The starting design is an antibody Fv directed at Kbp, a bacterial potassium binding protein.

Starting design: VH: QVQLVQSGAEVKKPGASVKVSCKAFGYTFTDHLMHWVRQAPGQGLEWVGWIDPKDGDTRYAQKFQGRVTMTRDTSISTAYMELSRLRSDDTAVYYCARDVIIDLALYLDYWGQGTMVTVSS VL: DIQMTQSPSSVSASVGDRVTIACQASQSAGFQVNWYQQRPGKAPQLLIYKASTLQSGVPSRFSGSGSGTDFTLTINSLQPEDFATYYCQQIVNFPRTFGGGTKLEIK

Target: MGLLSFIKGVGEKVFGSSEAQAAPADQLKKEAEKHGLDVSGVDVKVDGDKVTVTGKALSQEEAEKIILAMGNTMGVSQIDNQLAVTKEAEASNFYTVKKGDTLWKIAEHEYGAAHGKDYNKIFEANKPMLSHPDKIYPGQVLRIPRSPAPKPPRPEATTGGGARRPVRGDDN

In silico complex, binder last:
Amino acid sequence: MGLLSFIKGVGEKVFGSSEAQAAPADQLKKEAEKHGLDVSGVDVKVDGDKVTVTGKALSQEEAEKIILAMGNTMGVSQIDNQLAVTKEAEASNFYTVKKGDTLWKIAEHEYGAAHGKDYNKIFEANKPMLSHPDKIYPGQVLRIPRSPAPKPPRPEATTGGGARRPVRGDDN
Amino acid sequence: QVQLVQSGAEVKKPGASVKVSCKAFGYTFTDHLMHWVRQAPGQGLEWVGWIDPKDGDTRYAQKFQGRVTMTRDTSISTAYMELSRLRSDDTAVYYCARDVIIDLALYLDYWGQGTMVTVSS
Amino acid sequence: DIQMTQSPSSVSASVGDRVTIACQASQSAGFQVNWYQQRPGKAPQLLIYKASTLQSGVPSRFSGSGSGTDFTLTINSLQPEDFATYYCQQIVNFPRTFGGGTKLEIK
């Protein structure tokens, strides 16, 4: 489980509405369902701008996507993730988008300067909430998948190619 | 065949507005961002911004922020770019272009024929 | 903003020549540079994406290389239809800036 912090105002850009507190629990669950996420085993409690999520998810990936789909909603400042997952997996890191970021720059920051092209891992890890690599917004929280290779000390120059091949299907 | 067909040339006075259209054929209009790029006479290409036809979301280059509005009508697969408070240095050919993601590369694979907008007193 | 500086701004060459066009980014673009060809009076057309991958239907006499800040477009054995203006574009930051162009003229 874990606490995740969110920027309350980010939902205006992602969902296009304004309000002083988080949406009701059923609306938060509907936001996750719009992205095809299974919330049938998920219980949501809302207390002002703070949200507690309990119950069960099928995988670590789905649990994290459910949390982000709810947390990037207008008025949410914190989610307490208490979801139990049935399929063990290592948790992702999380990154809050900064003004001027691209997925390429985020990959360089999180994986090292030579790893900008690994932005495809970040894009795929946040589907279907992300529909296009350009459609990220300041304050939005993204899943950053862990790399099999250790993150090197922060290198400064791009050298082309990464420590590993980008994880990519043949989608286009 | 993918094809983008733009509206005809426009002549405008300074301070006016212009709205250029771009009708898409041969693909699912809502599956691709539509970019707008302009080219002043004898000059290079300048990115203006994009619209996502699916939800109407937009991103504009900072120099156009506040003067450009991009819209779309999904029922006729048409994107629009409106530029207001025109100046003589807005005289340019305005192109629409479809983006694609292939092998996670972002690029503009099909372009409209261009719309000449002339701003003169 | 990432500035894309192309050189030369124009080049005169003959059919059969080899021509190299350079593009320099003001900060790293990794491999995320595209090349476009614009024939006189026509819209631009994509030639190369990801610095070195030829778009479908582009003749093999075109090639791209480079990464980081330095990129090149090479045309081996120029043909009459290659006399055009060439633009690089970076896609790592907003705005999606283009180079100033290189006009390739017949000698």
């Amino acid at each position: 489980m874990g606490l995740l912090s969110f920027i309350k105002g980010v939902g205006e850009k992602v969902f296009g509405s304004s309000e002083a507190q988080a949406a009701p629990a059923d609306q938060l669950k509907k936001e996750a369902e719009k992205h095809g996420l299974d919330v049938s085993g998920v219980d949501v409690k809302v207390d002002g701008d703070k949200v507690t999520v309990t119950g069960k998810a099928l995988s670590q990936e789905e649990a994290e996507k459910i949390i982000l789909a709810m947390g990037n909603t207008m008025g949410v400042s914190q989610i307490d993730n208490q979801l139990a997952v049935t399929k063990e997996a290592e948790a992702s890191n999380f990154y809050t988008v900064k003004k001027g970021d691209t997925l390429w720059k985020i990959a360089e920051h999180e994986y090292g300067a030579a790893h900008g092209k690994d932005y495809n891992k970040i894009f795929e890890a946040n589907k279907p909430m992300l529909s296009h690599p350009d459609k990220i917004y300041p304050g939005q929280v993204l899943r950053i998948p862990r790399s099999p290779a250790p993150k090197p000390p922060r290198p400064e120059a791009t050298t082309g190619g990464g420590a590993r091949r980008p994880v990519r299907g043949d989608d286009n | 065949q993918v094809q983008l067909v733009q509206s005809g040339a426009e002549v405008k006075k300074p301070g006016a507005s212009v709205k250029v259209s771009c009708k898409a054929f041969g693909y699912t209009f809502t599956d691709h961002l539509m970019h707008w790029v302009r080219q002043a006479p004898g000059q290079g290409l300048e990115w203006v911004g994009w619209i996502d036809p699916k939800d109407g979301d937009t991103r504009y280059a900072q120099k156009f922020q506040g003067r450009v509005t991009m819209t779309r009508d999904t029922s006729i697969s048409t994107a629009y770019m409106e530029l207001s408070r025109l100046r003589s240095d807005d005289t340019a050919v305005y192109y629409c272009a479809r983006d694609v993601i292939i092998d996670l590369a972002l690029y503009l694979d099909y372009w409209g024929q261009g719309t000449m907008v002339t701003v003169s007193s | 903003d990432i500035q894309m500086t192309q050189s030369p701004s124009s080049v005169s060459a003959s059919v059969g020549d080899r021509v190299t066009i350079a593009c320099q980014a003001s900060q790293s673009a990794g491999f995320q540079v595209n090349w476009y060809q614009q024939r006189p009076g026509k819209a631009p057309q994509l030639l190369i994406y990801k610095a070195s991958t030829l778009q479908s239907g582009v003749p093999s006499r075109f090639s791209g290389s480079g990464s980081g800040t330095d990129f090149t477009l090479t045309i081996n054995s120029l043909q009459p239809e290659d006399f055009a203006t060439y633009y690089c574009q970076q896609i790592v930051n907003f705005p999606r800036t283009f180079g100033g162009g290189t006009k390739l003229e017949i000698k």

All structures and outcomes here are computed predictions, untested by experiment. Numbering runs sequentially along each chain. Binder residues are marked heavy or light, and all others belong to the target.

The heavy chain sits over the target loop from H132 to Y137, where light F94 and R96 also meet the target's D134. Nearby, light Q32 and V92 rest against W104 in a target helix, and heavy L104 reaches the target's Y119 and N120.

## Heavy W50→E

Heavy W50 lies against D134 and K135 and hydrogen-bonds to D134. If the binder carried heavy W50→E, would binding get stronger?

No, it is predicted to weaken, and the start remains the current lead. The variant has no reliable pose, but losing the ring and placing an acid near D134 are both plausible costs.

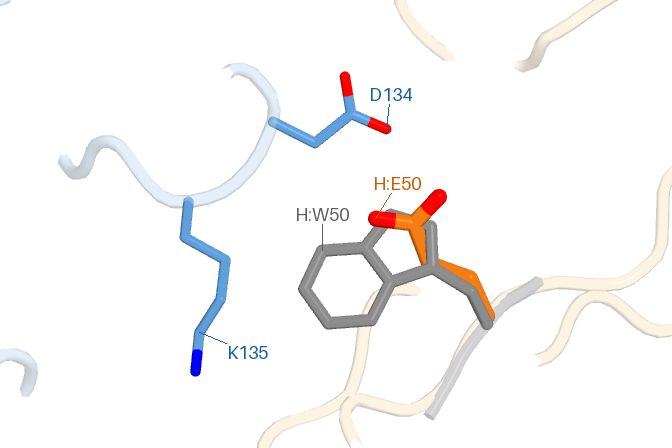
Heavy W50→E is overlaid on the earlier pose, with the old side chain gray, the new one orange and target D134 and K135 blue. Here and below, any dashes link polar atoms that lie close in one sampled model; the text counts only contacts that most of the models share.

## Heavy D52→I/D57→G/R59→Y

Heavy D52 forms a salt bridge with K135, heavy D57 touches K135 and hydrogen-bonds to Y137, and heavy R59 bonds to the I136 backbone. Does heavy D52→I/D57→G/R59→Y improve binding?

No, modelled binding is worse. The new contacts are uncertain. Removing acids around K135 may hurt, though no single substitution can be blamed.

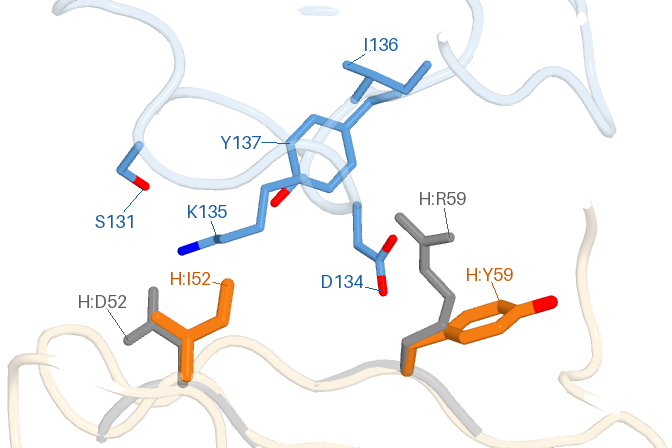
Heavy R59→Y and D52→I are overlaid on the earlier pose near target K135, I136 and Y137.

## Heavy W50→K/D57→L

Is heavy W50→K/D57→L, which replaces the ring on D134 and K135 and the acid bonded to Y137, deleterious?

Yes, it is predicted to be. No dependable pose emerges, but lysine may be a poor stand-in for a broad ring beside the positive K135.

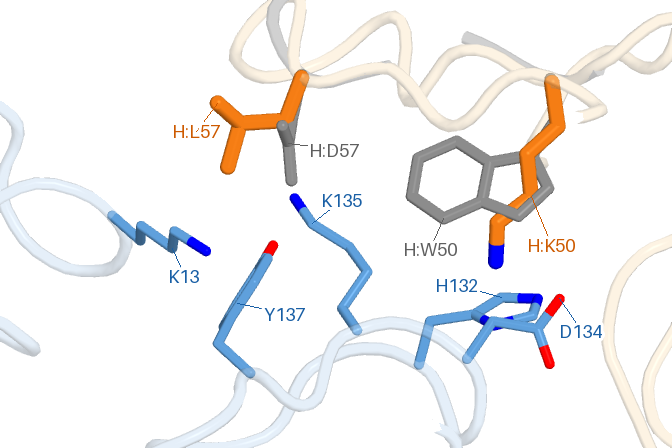
Heavy W50→K/D57→L is overlaid on the earlier pose near target D134, K135 and Y137.

## Light S28→H

Light S28 has no consistent contact with the target. Is binding preserved in the light S28→H variant?

Yes, predicted binding is essentially preserved, and the current lead stays. The histidine cannot be placed with confidence.

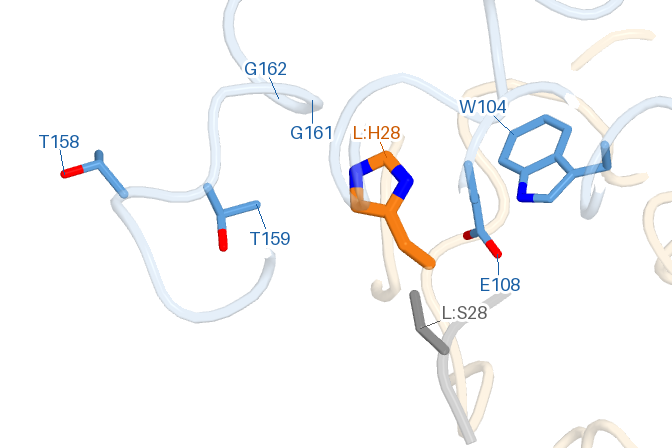
Light S28→H is shown with target W104 and E108.

## Heavy D55→P

Heavy D55 forms a salt bridge with K135. Is the heavy D55→P variant a stronger or weaker binder than the current lead?

It is predicted to be weaker. Its pose is uncertain, but proline cannot pair with lysine's charge and may also distort CDR-H2.

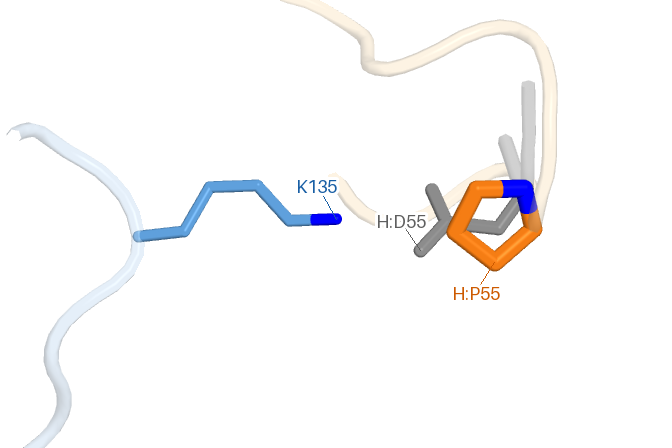
Heavy D55→P is shown with target K135.

## Light S28→E

If we make light S28→E, replacing the same unengaged serine, do we lose affinity?

No, predicted affinity rises, and this becomes the current lead. The glutamate only grazes W104, while heavy L106 gains contact with H132. These contacts do not clearly explain the gain.

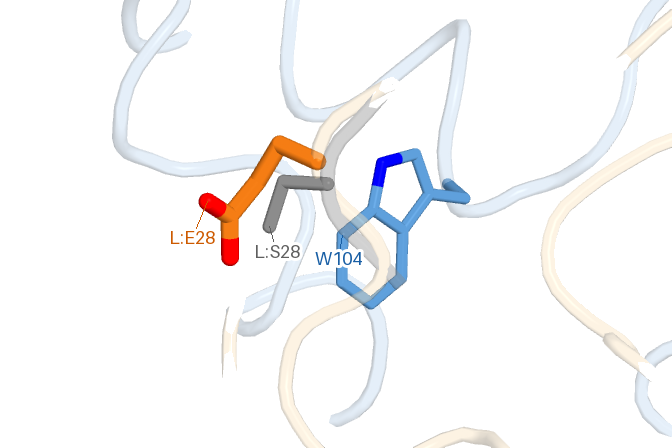
Light S28→E is shown near target W104, with the old binder overlaid on the new pose.

## Heavy D99→L/I101→H with light Q27→T

Heavy D99 hydrogen-bonds to H132 and lies near the like-charged D134. Heavy I101 touches H132 and P133, while light Q27 has no regular partner. Would heavy D99→L/I101→H with light Q27→T strengthen binding?

No, computed binding weakens greatly. With no trustworthy pose, a disrupted hold on H132 is only a suspected cause.

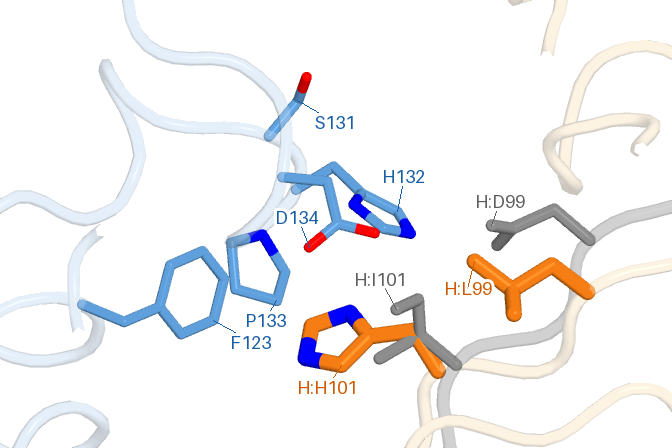
Heavy D99→L/I101→H is shown with target H132, P133 and D134.

## Light Q32→I

In the current lead, light Q32 touches W104 and Y119 and hydrogen-bonds to the latter. Does light Q32→I improve binding?

No, predicted binding stays about the same, and glutamine is retained. Isoleucine meets both aromatic residues without the hydrogen bond, suggesting that packing is enough here.

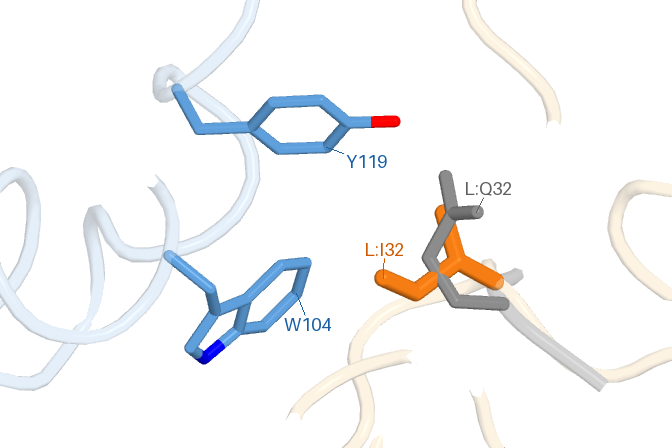
Light Q32→I is shown with target W104 and Y119.

## Heavy W50→H

Heavy W50 still covers D134 and K135 and bonds to D134. Is heavy W50→H deleterious?

Yes, the predicted loss is large. The geometry is unresolved, but histidine's smaller ring probably cannot reproduce tryptophan's combination of surface and hydrogen-bond placement.

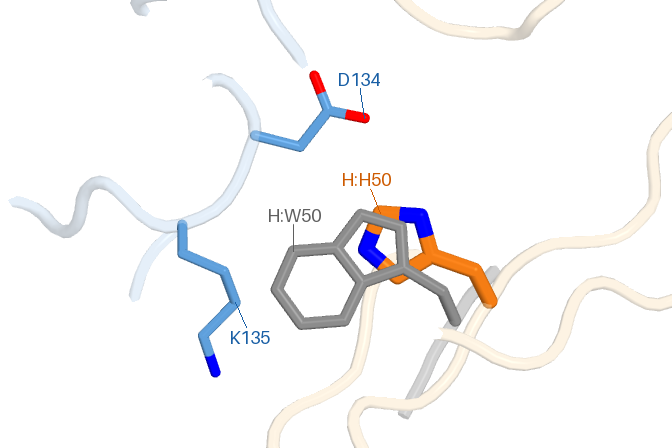
Heavy W50→H is shown with target D134 and K135.

## Heavy L33→Q/D57→W/D99→H

Heavy L33 and heavy D99 both contact H132, and heavy D57 now forms a salt bridge with K135. Is binding preserved with heavy L33→Q/D57→W/D99→H?

No, modelled binding is sharply reduced, with no reliable pose. Disturbing the partners of H132 may again be responsible, but the substitutions are not separated here.

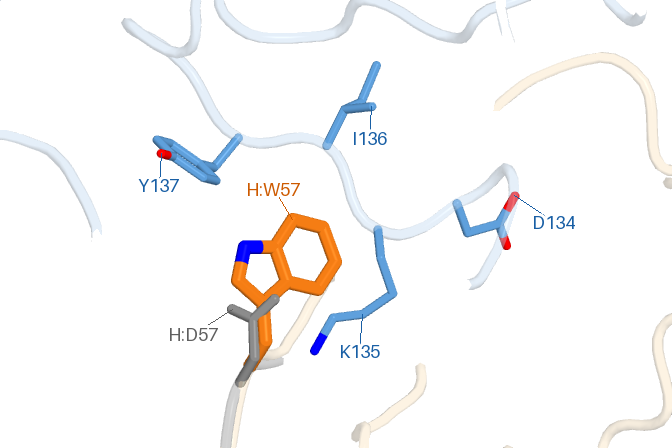
Heavy D57→W is overlaid on the earlier pose near target K135 and Y137.

## Heavy I101→Y

Heavy I101 rests on H132 and P133. Is the heavy I101→Y variant stronger or weaker than the current lead?

It is predicted to be stronger and is carried forward. Tyrosine keeps P133 and trades H132 for F123, while heavy L106 picks up P133. The larger ring likely helps by spanning a hydrophobic patch between the target's loop and helix.

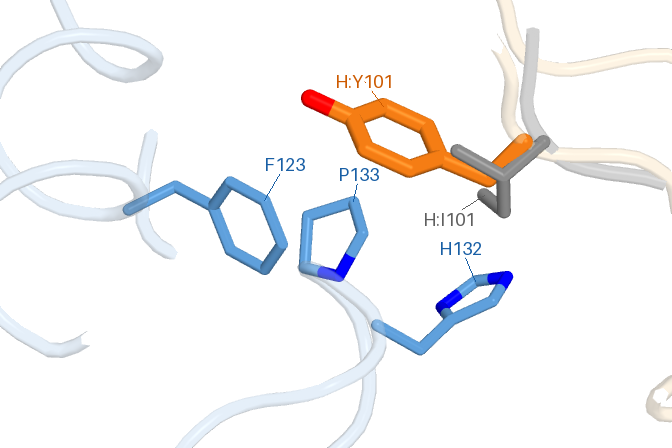
Heavy I101→Y is shown with target F123, H132 and P133.

## Heavy L104→N with light A29→I/F31→D

Heavy L104 leans on N120, light A29 brushes W104, and light F31 makes no lasting contact. If we make heavy L104→N with light A29→I/F31→D, do we lose affinity?

No, computed affinity rises, and all three join the current lead. Asparagine adds a hydrogen bond to N120, while the light substitutions add no contacts. Elsewhere, heavy D57 trades its salt bridge for a bond to Y137, heavy R59 bonds to the D134 backbone, and heavy L106 and light N93 release P133 and K135, respectively. Pairing two amides may help, but its share is unknown.

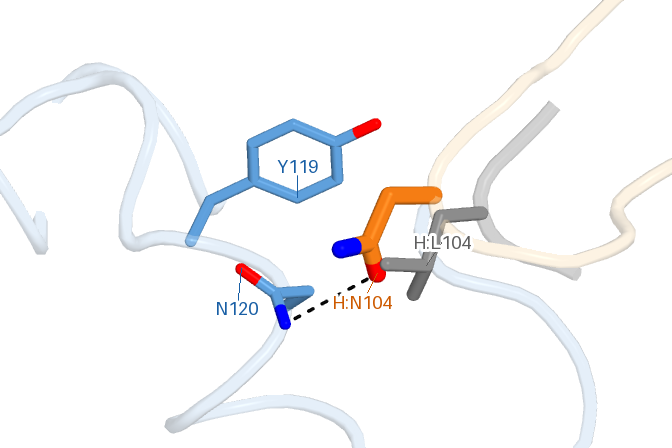
Heavy L104→N is shown with target Y119 and N120.

## Heavy W50→Y with light R96→P

Heavy W50 touches K135 and hydrogen-bonds to D134, which also forms a salt bridge with light R96. If the binder carried heavy W50→Y with light R96→P, would binding get stronger?

No, it is expected to weaken. The pose shifts, tyrosine touches only D134, and proline has no stable partner. The loss of these polar bonds to D134 is a likely cause.

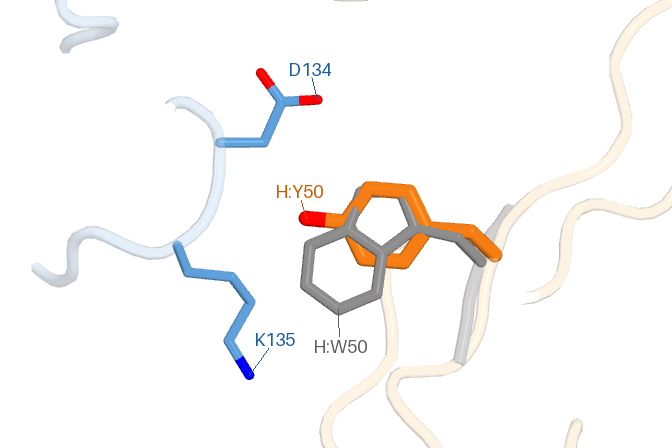
Heavy W50→Y is shown with target D134 and K135.

## Heavy D57→W

Heavy D57 touches K135 and Y137, hydrogen-bonding to the latter. Does heavy D57→W alone improve binding?

No, predicted binding is about level, and aspartate stays. Tryptophan lies along K135, I136 and Y137, perhaps offsetting the lost bond with added surface. This points toward heavy L33→Q or D99→H as the trouble in the earlier combination, although the background differs.

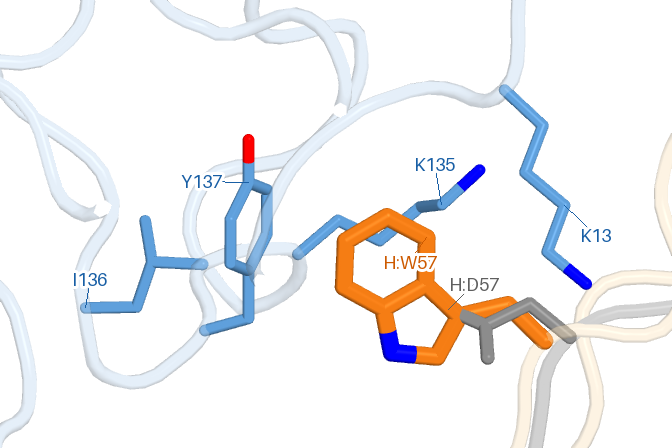
Heavy D57→W is shown with target K135, I136 and Y137.

## Heavy N104→G with light E28→S

Heavy N104 hydrogen-bonds to N120, and light E28 skims W104. Is heavy N104→G with light E28→S deleterious?

No, it is predicted to be advantageous and becomes the current lead. Glycine's backbone hydrogen-bonds to Y119, and the restored serine remains marginal at W104. Glycine may let CDR-H3 settle closer, even though heavy D103 now approaches the like-charged E124. Neither substitution is tested alone in this background.

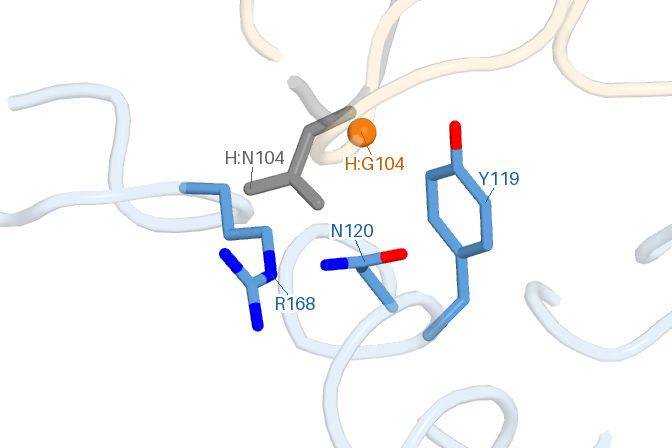
Heavy N104→G is shown with target Y119 and N120.

## Heavy D55→G with light F94→Y

Heavy D55 pairs with K135, and light F94 touches T102 and D134. Is binding preserved when heavy D55→G accompanies light F94→Y?

No, predicted binding falls steeply. Tyrosine adds a hydrogen bond to D134, but glycine loses K135. The pose shifts, breaking the bonds from heavy W50 to D134 and light Q32 to Y119. The missing salt bridge fits the earlier proline result, though the new hydroxyl may also interfere.

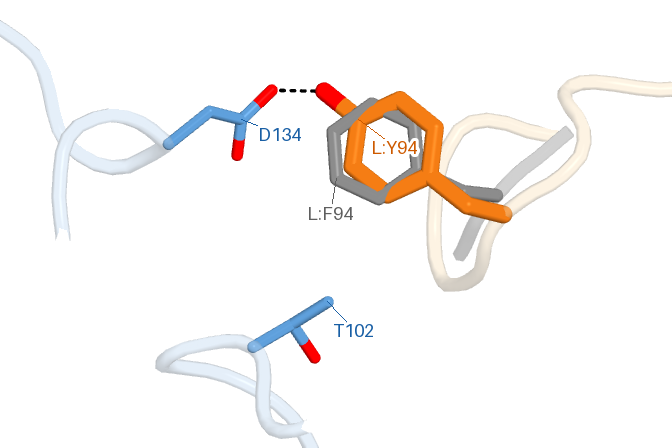
Light F94→Y is shown with target T102 and D134.

## The final design and what Kbp favors

The best design comes from the heavy N104→G with light E28→S variant. It differs from the start by heavy I101→Y/L104→G and light A29→I/F31→D, and is predicted to bind far better.

Final design: VH: QVQLVQSGAEVKKPGASVKVSCKAFGYTFTDHLMHWVRQAPGQGLEWVGWIDPKDGDTRYAQKFQGRVTMTRDTSISTAYMELSRLRSDDTAVYYCARDVYIDGALYLDYWGQGTMVTVSS VL: DIQMTQSPSSVSASVGDRVTIACQASQSIGDQVNWYQQRPGKAPQLLIYKASTLQSGVPSRFSGSGSGTDFTLTINSLQPEDFATYYCQQIVNFPRTFGGGTKLEIK

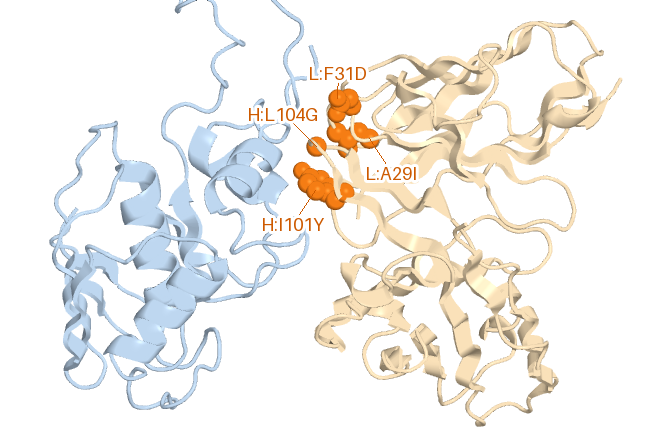
The final complex shows the target in pale blue, the binder in pale orange and the side chains that differ from the start as orange spheres.

The predictions favor a close chemical match to the target loop from H132 to K135. Tryptophan at heavy 50, arginine at light 96 and phenylalanine at light 94 surround D134. Acids at heavy 52 and 55 pair with K135, while heavy L33 and heavy D99 hold H132. Of these positions, only heavy 50 and 55 are tested singly.

Toward the helices, they favor tyrosine at heavy 101, which in the confidently modelled final complex touches Y119, F123 and P133 and hydrogen-bonds to N120. Glycine appears to suit heavy 104, where the backbone meets Y119. Light 32 can cover W104 and Y119 with either glutamine or isoleucine, and heavy 57 accepts aspartate or tryptophan.

The predictions argue against replacing heavy W50, removing the salt bridges from heavy 52, heavy 55 or light 96, and changing several partners of H132 at once.